# A minibinder against an actinomycete peroxiredoxin

The binder covers a mixed surface on a peroxiredoxin from Actinomycetes: a cluster of aromatic side chains, a stretch of β-sheet and a glycine-rich loop, with acidic residues scattered among them. It is a 64-residue minibinder with two helices.

Target sequence: MIVTGKSQWNGSFFDGTGTLETVTSDTVPSTPYTFASRFEGAPGAIPEELLAAGHAGCYNHALANIARQQGVSVDSITTTAELTMGGDERGYSVDGIHLVVTATLPGIGVEQFDAIAEGARSGCAISKALRVPVTLDARLTA

Starting binder: QSIEEALDEIAEEVLKSMESAARFIARQPDLSPKERRRMARMFLRAIVNRAKRRLRLIRRRARQ

In silico complex, binder last:
Amino acid sequence: MIVTGKSQWNGSFFDGTGTLETVTSDTVPSTPYTFASRFEGAPGAIPEELLAAGHAGCYNHALANIARQQGVSVDSITTTAELTMGGDERGYSVDGIHLVVTATLPGIGVEQFDAIAEGARSGCAISKALRVPVTLDARLTA
Amino acid sequence: QSIEEALDEIAEEVLKSMESAARFIARQPDLSPKERRRMARMFLRAIVNRAKRRLRLIRRRARQ
């Protein structure tokens, strides 16, 4: 299966305008973004935010699959992916992603949960595609 | 690693990042003064946000 996202950009780096959209699912419509929305807090999309949201979703589904493989039930998983940008002599780049997770898995022990949560961090498809650190803070809730 | 060592590392990383960003910006051709300031703020925001995240983690560990 090919998963397709699309972006269009018109004009200069500082003064141009662009769009972002999901093509395969058509669930995120053509959404505007600019230098100001990306870097200065103005209204509009942020390209790195789509990566962060996708990573959080990938993480949740990987955690659920590992739980399934171990016969553990899942009530809920909530993940916030905190993507950090860095800047150096090579330019502006993604520096890392920190995953903050809360989950309810009935009957699970903390040690088993910690192992499942770590397996999802290292094993989810998007984590494996990234060359930057992915860190985890996972908590089991009632 | 002690809390004091972690704070020193953050300070050094911030200083290195600021110097590196300044050199990158200085090498960019044909930036107006306004564009140069916008790019500088772009990098500064990234550097500050990374430092804030590192400080948050230090505070969490200090409470344990």

All structures and binding effects here are computed predictions, not experimental measurements. Each variant is made from the reference, the best design so far, and compared with it.

## 1. A46L+R53H

On binder helix 2, A46 rests against target M85 and G86, while R53 lies against target H98 and hydrogen-bonds to it and to T135. Does A46L+R53H raise predicted binding?

Result: It does, and this variant becomes the reference. L46 contacts target M85, while H53 hydrogen-bonds to target E82 and touches T84 and H98. Among other shifts, binder L57 meets target H98 and binder R60 gains a salt bridge to target E82. The helix may fit the sheet better, but neither substitution can be credited alone.

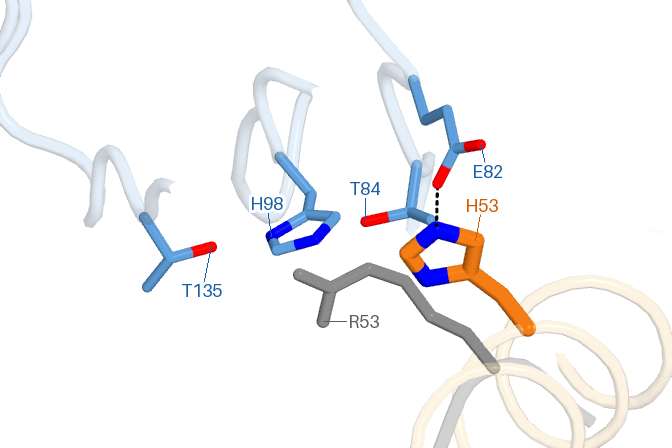
R53H, with the old side chain in gray, the new one in orange, and target E82, T84, H98 and T135 in blue. These views use one predicted model apiece and draw its polar contacts as dashes; only those that persist from model to model count as bonds in the text.

## 2. F24L

F24, on binder helix 1, lies across target loop residues E89, R90 and G91. What does F24L do to predicted affinity?

Result: It reduces it, so F24 stays. Leucine only grazes target D88, E89 and G91, and binder F43 loses contact with target Y92. A flat ring probably covers this loop better than a smaller, branched side chain.

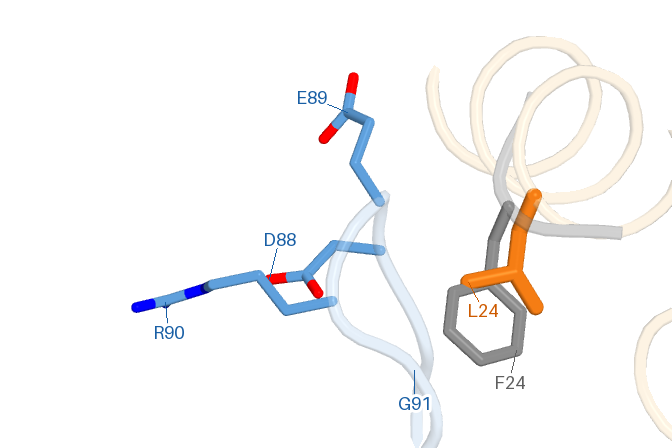
F24L beside target D88, E89, R90 and G91.

## 3. A6Q

A6, on binder helix 1, has no lasting contact with the target. Can A6Q be made without losing binding?

Result: Yes, binding is expected to hold steady. Glutamine also stays clear of the target, which likely explains the tie. The reference keeps A6.

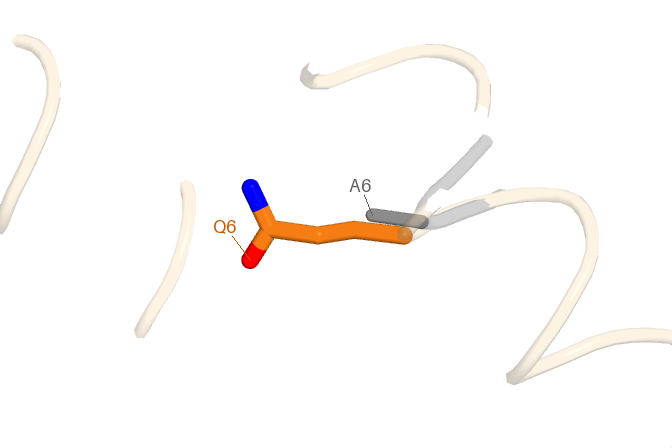
A6Q, with no target residue near enough to draw.

## 4. F24Y

The ring of binder F24 covers target E89, R90 and G91. Compared with the reference, does F24Y improve binding?

Result: No, predicted binding is on a par, and F24 stays. Tyrosine covers the same residues. Taken with the leucine result, this suggests that the ring matters and the hydroxyl adds little.

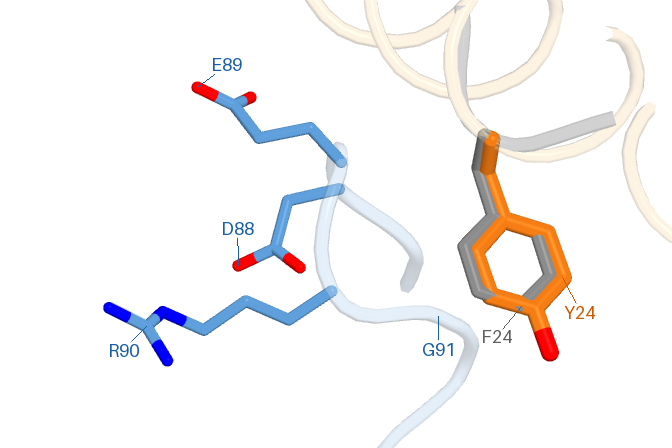
F24Y beside target D88, E89, R90 and G91.

## 5. R27Q

R27, on binder helix 1, hydrogen-bonds to the backbone of target E89. True or false: R27Q boosts affinity?

Result: False; modelled affinity stays level, and R27 is kept. The shorter glutamine loses the hydrogen bond and only brushes target E89, so that bond seems to contribute little.

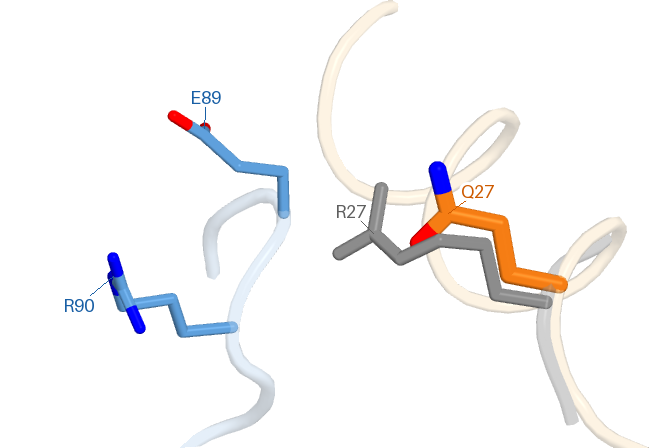
R27Q near target E89 and R90.

## 6. M42I

M42, on binder helix 2, sits among the target's aromatic F35, F39 and Y92. Does M42I help or harm binding?

Result: It harms predicted binding severely, and M42 stays. Isoleucine still meets target F35 and F39 but exchanges Y92 for E40. Binder R38 also loses its hydrogen bond to target F14 and its salt bridge to D15. Flexible methionine probably threads between the rings, whereas isoleucine, branched next to the backbone, may fall short and unsettle its neighbours.

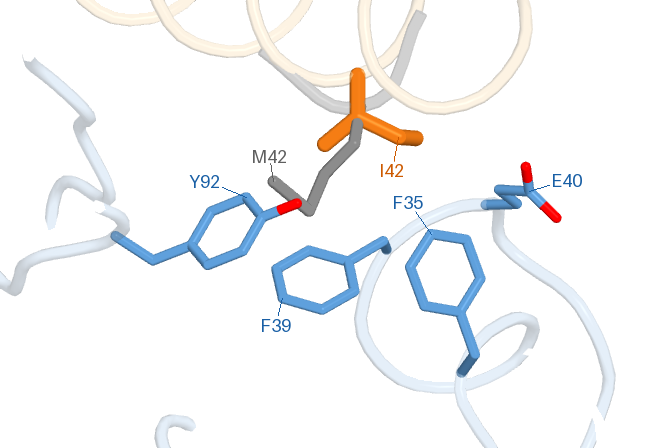
M42I with target F35, F39, E40 and Y92.

## 7. R38A

R38, on binder helix 2, forms salt bridges with target D15 and E40, lies against F14 and F35, and hydrogen-bonds to the F14 backbone. Does R38A raise binding?

Result: It doesn't; predicted binding falls, and R38 stays. Alanine retains only a contact with target F14. The likely cost is the loss of a long, positive side chain that can run past the rings to the acids beside them.

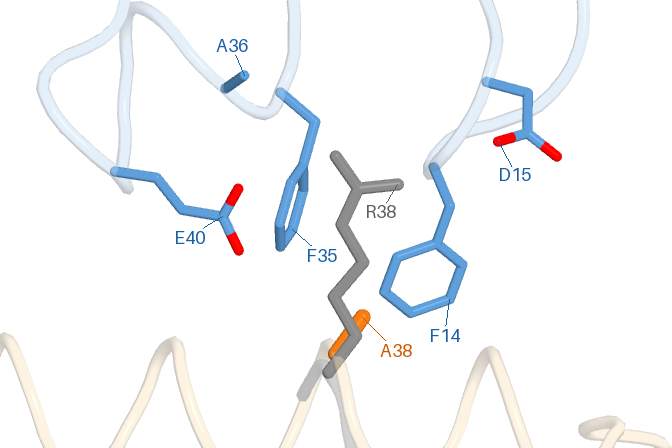
R38A with target F14, D15, F35, A36 and E40.

## 8. M39W

M39, on binder helix 2, leans on target F14. What does M39W do to predicted affinity?

Result: It leaves it about the same, and M39 stays. Tryptophan reaches target F13 and Y92 as well as F14, while binder S20 slips off target E89 and binder R38 sits less closely against target E40. There seems to be room for bulk, but no net reward.

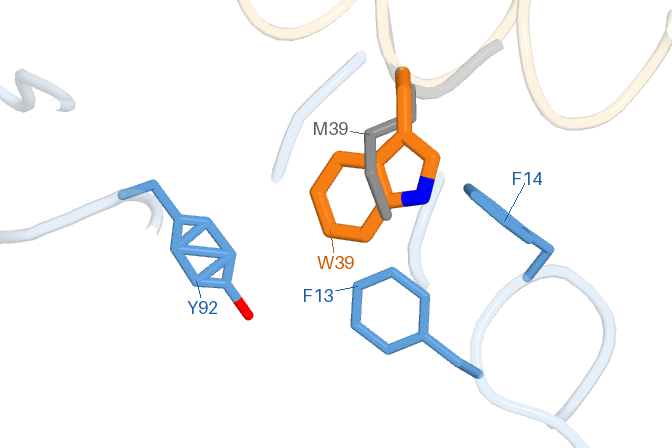
M39W with target F13, F14 and Y92.

## 9. R50K

R50, on binder helix 2, lies against D95 in the target's sheet and forms a salt bridge with it. Can R50K be made without losing binding?

Result: Yes, binding is predicted to improve, and this variant becomes the reference. Lysine keeps the salt bridge and also touches target T84. Binder L46 gains contact with target G86, while binder H53 leaves T84. The slimmer lysine may let the helix settle on the sheet while preserving the charge pair.

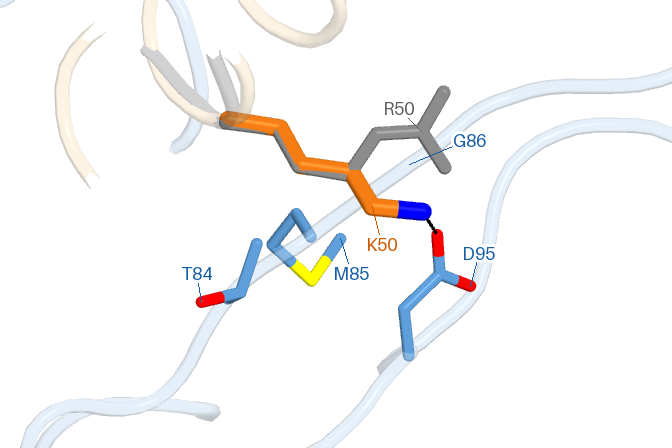
R50K with target T84, M85, G86 and D95.

## 10. M39V

Binder M39 still rests on F14, in a target loop. Compared with the reference, does M39V improve binding?

Result: No, predicted binding declines sharply, and M39 stays. Valine still touches target F14, but binder R38 no longer lies against that residue, while binder L31 now does. These shifts don't fully explain so large a loss. Since methionine and tryptophan both serve, valine may be too short, or its branching may suit the helix poorly.

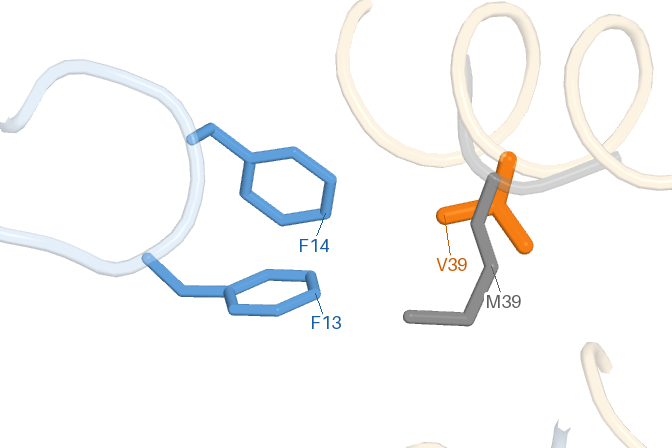
M39V beside target F13 and F14.

## 11. S20G

S20, on binder helix 1, sits against target loop residues D88 and E89. True or false: S20G boosts affinity?

Result: True, computed affinity goes up, and this variant becomes the reference. Glycine only skims those residues, and binder R38 sits less closely against target E40. No added contact explains the gain. Glycine usually destabilizes helices, but here removing the side chain may relieve crowding against the loop.

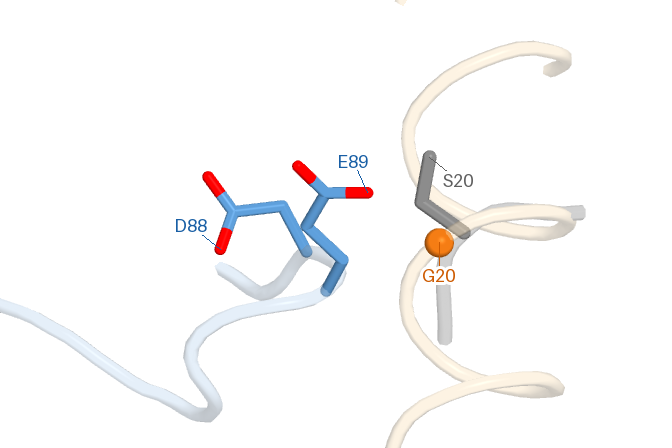
S20G beside target D88 and E89.

## 12. S17D

S17, on binder helix 1, makes glancing contact with target G87 and D88. Does S17D help or harm predicted binding?

Result: Neither, really, and S17 stays. Aspartate brings a negative charge near target D88, while binder R38 regains close contact with target E40. Any repulsion may be softened by water at this edge of the interface.

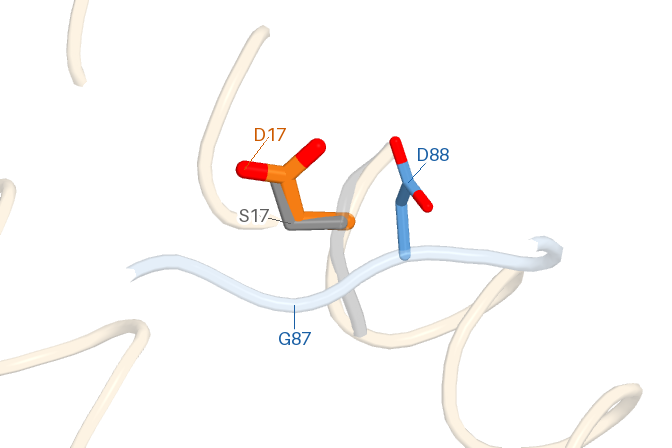
S17D near target G87 and D88.

## 13. I25V

I25, on binder helix 1, makes no persistent target contact. Does I25V raise binding?

Result: It doesn't; predicted binding is flat, and I25 stays. Valine is also off the interface, where losing a methylene group appears to matter little.

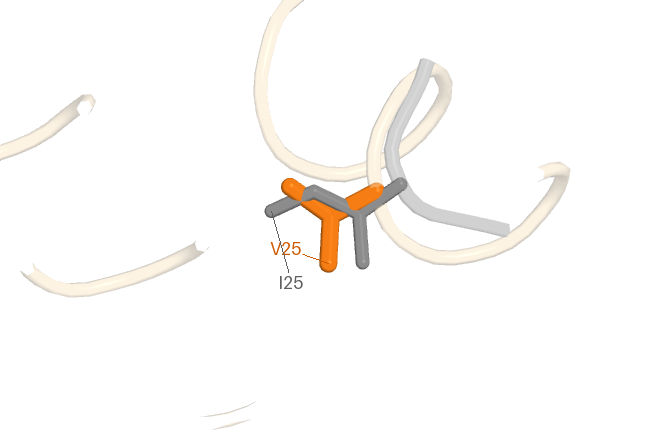
I25V, with no target residue within drawing range.

## 14. I3V

I3, near the start of binder helix 1, lies outside the interface. What does I3V do to predicted affinity?

Result: It leaves it essentially unchanged, and I3 stays. Valine finds no regular partner on the target. Binder R38 settles against target E40, with no evident benefit.

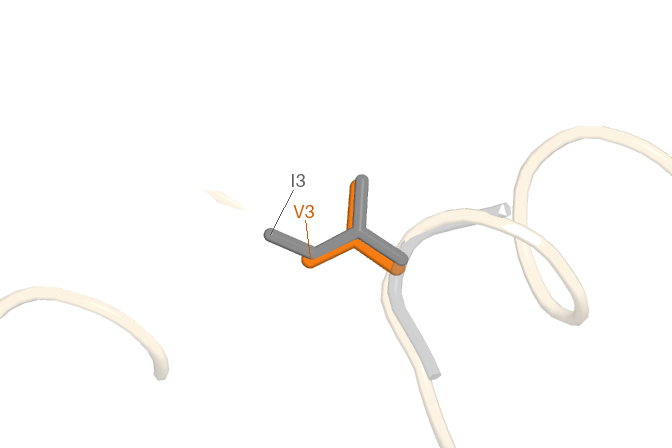
I3V, with no target residue close enough to show.

## 15. L7I

L7, on binder helix 1, has no consistent contact with the target. Can L7I be made without losing binding?

Result: Yes, binding is expected to hold steady, and the reference keeps L7. Isoleucine likewise stays off the target, which may be why its branching is tolerated here but not at binder position 42.

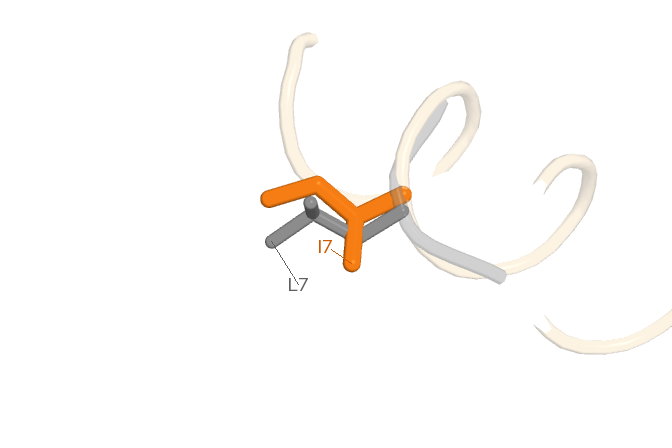
L7I, too far from the target for any of its residues to appear.

## 16. R38E+R60F

Binder R38 pairs with target D15 and E40 and contacts F14 and F35. R60, near the end of binder helix 2, forms a salt bridge with target E82. Compared with the reference, does R38E+R60F improve binding?

Result: No, modelled binding declines, and both arginines stay. E38 touches target F14 but puts a negative charge near D15, while F60 only grazes target D137. Losing salt bridges at both positions is the likely cause. The R38A result suggests that position 38 contributes, but the share of R60F is unknown.

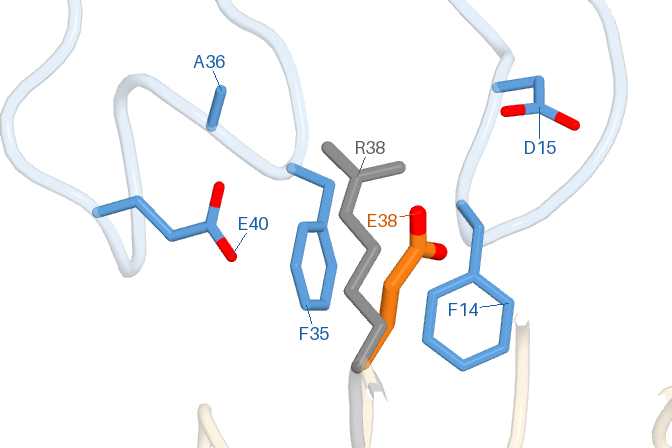
R38E with target F14, D15, F35, A36 and E40.

## 17. Q1M

Q1, at the binder's amino terminus, has no stable target contact. True or false: Q1M boosts affinity?

Result: False; predicted affinity stays level, and Q1 is kept. Methionine does not engage the target either, so its hydrophobicity presumably goes unused.

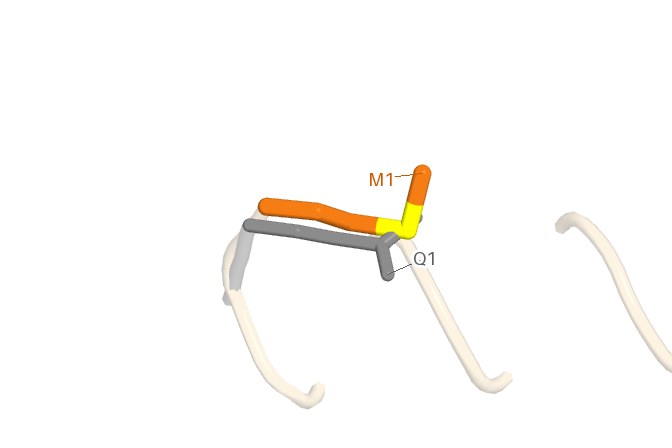
Q1M, with no target residue near enough to draw.

## 18. S17D+L44E

Binder S17 brushes target G87 and D88, while L44, on binder helix 2, has no lasting target contact. Does S17D+L44E help or harm predicted binding?

Result: Neither, really, and the reference is unchanged. D17 again sits near the like charge of target D88, E44 stays off the target, and binder R38 lies closer against target E40. Added negative charge seems tolerable when it replaces no important contact.

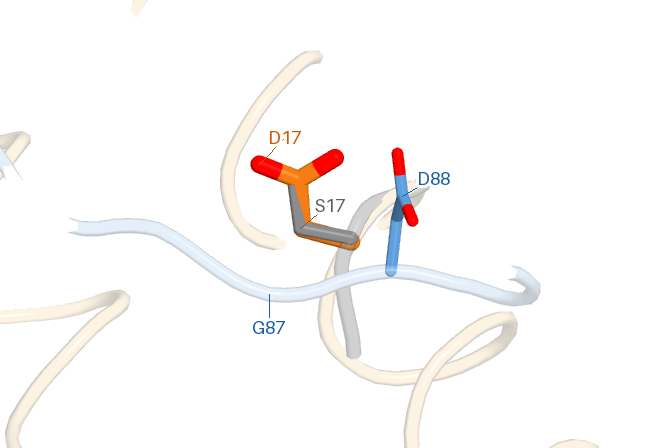
S17D near target G87 and D88.

## 19. F24Y

The reference now carries G20 and K50, and its F24 still covers target E89, R90 and G91. Does F24Y raise binding in this setting?

Result: It doesn't; predicted binding is flat again, and F24 stays. Tyrosine makes the same contacts, supporting the idea that either ring suits this loop.

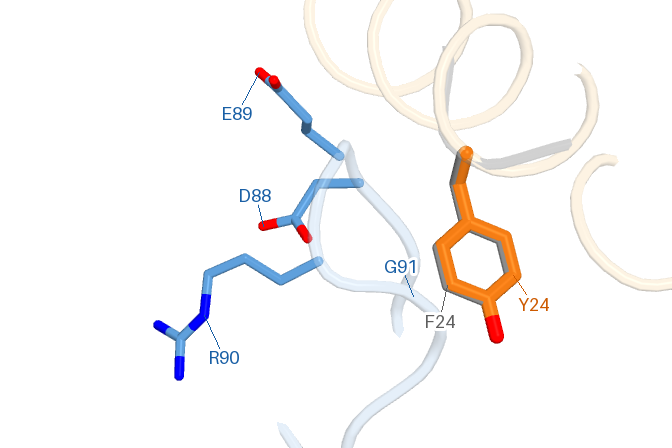
F24Y beside target D88, E89, R90 and G91.

## The best design

Variant 11 is the best overall. It carries S20G+A46L+R50K+R53H and is predicted to bind far better than the starting design.

Final binder: QSIEEALDEIAEEVLKSMEGAARFIARQPDLSPKERRRMARMFLRLIVNKAKHRLRLIRRRARQ

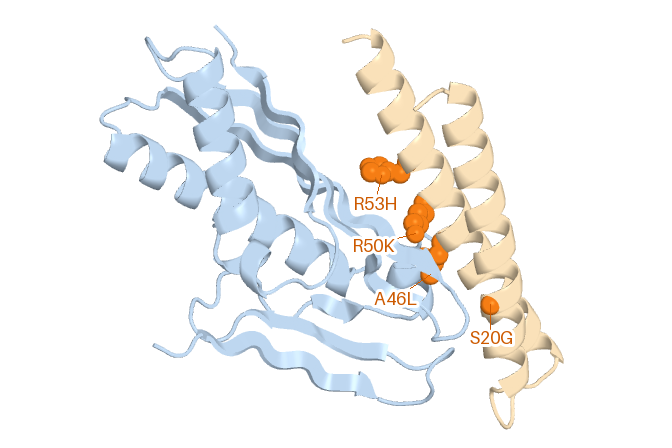
The whole final complex, with the target in pale blue, the binder in pale orange and the side chains that differ from the start as orange spheres.

## What this target wants from a binder

Binder helix 2 carries most of the interface. Against the target's aromatic cluster, the predictions favor methionine at binder position 42 and methionine or tryptophan at 39. Beside them they favor arginine at 38, which reaches target D15 and E40. Binder F43 and R45 also contact this region, but neither is varied.

Along the target's sheet, the predictions favor lysine over arginine at binder position 50, opposite target D95, and leucine at 46 with histidine at 53, tested only as a pair. In the final model, L46 meets target F39, M85, G86 and Y92, while H53 and R60 engage target E82.

On binder helix 1, facing the target's glycine-rich loop, they favor glycine over serine at 20 and phenylalanine or tyrosine at 24. The substitutions tried at binder positions 1, 3, 6, 7, 17, 25, 27 and 44 make little predicted difference.

The predictions argue most strongly against valine at binder position 39 and isoleucine at 42, both β-branched. They also disfavor replacing the ring at 24 with leucine and giving up the long, positive side chain at 38.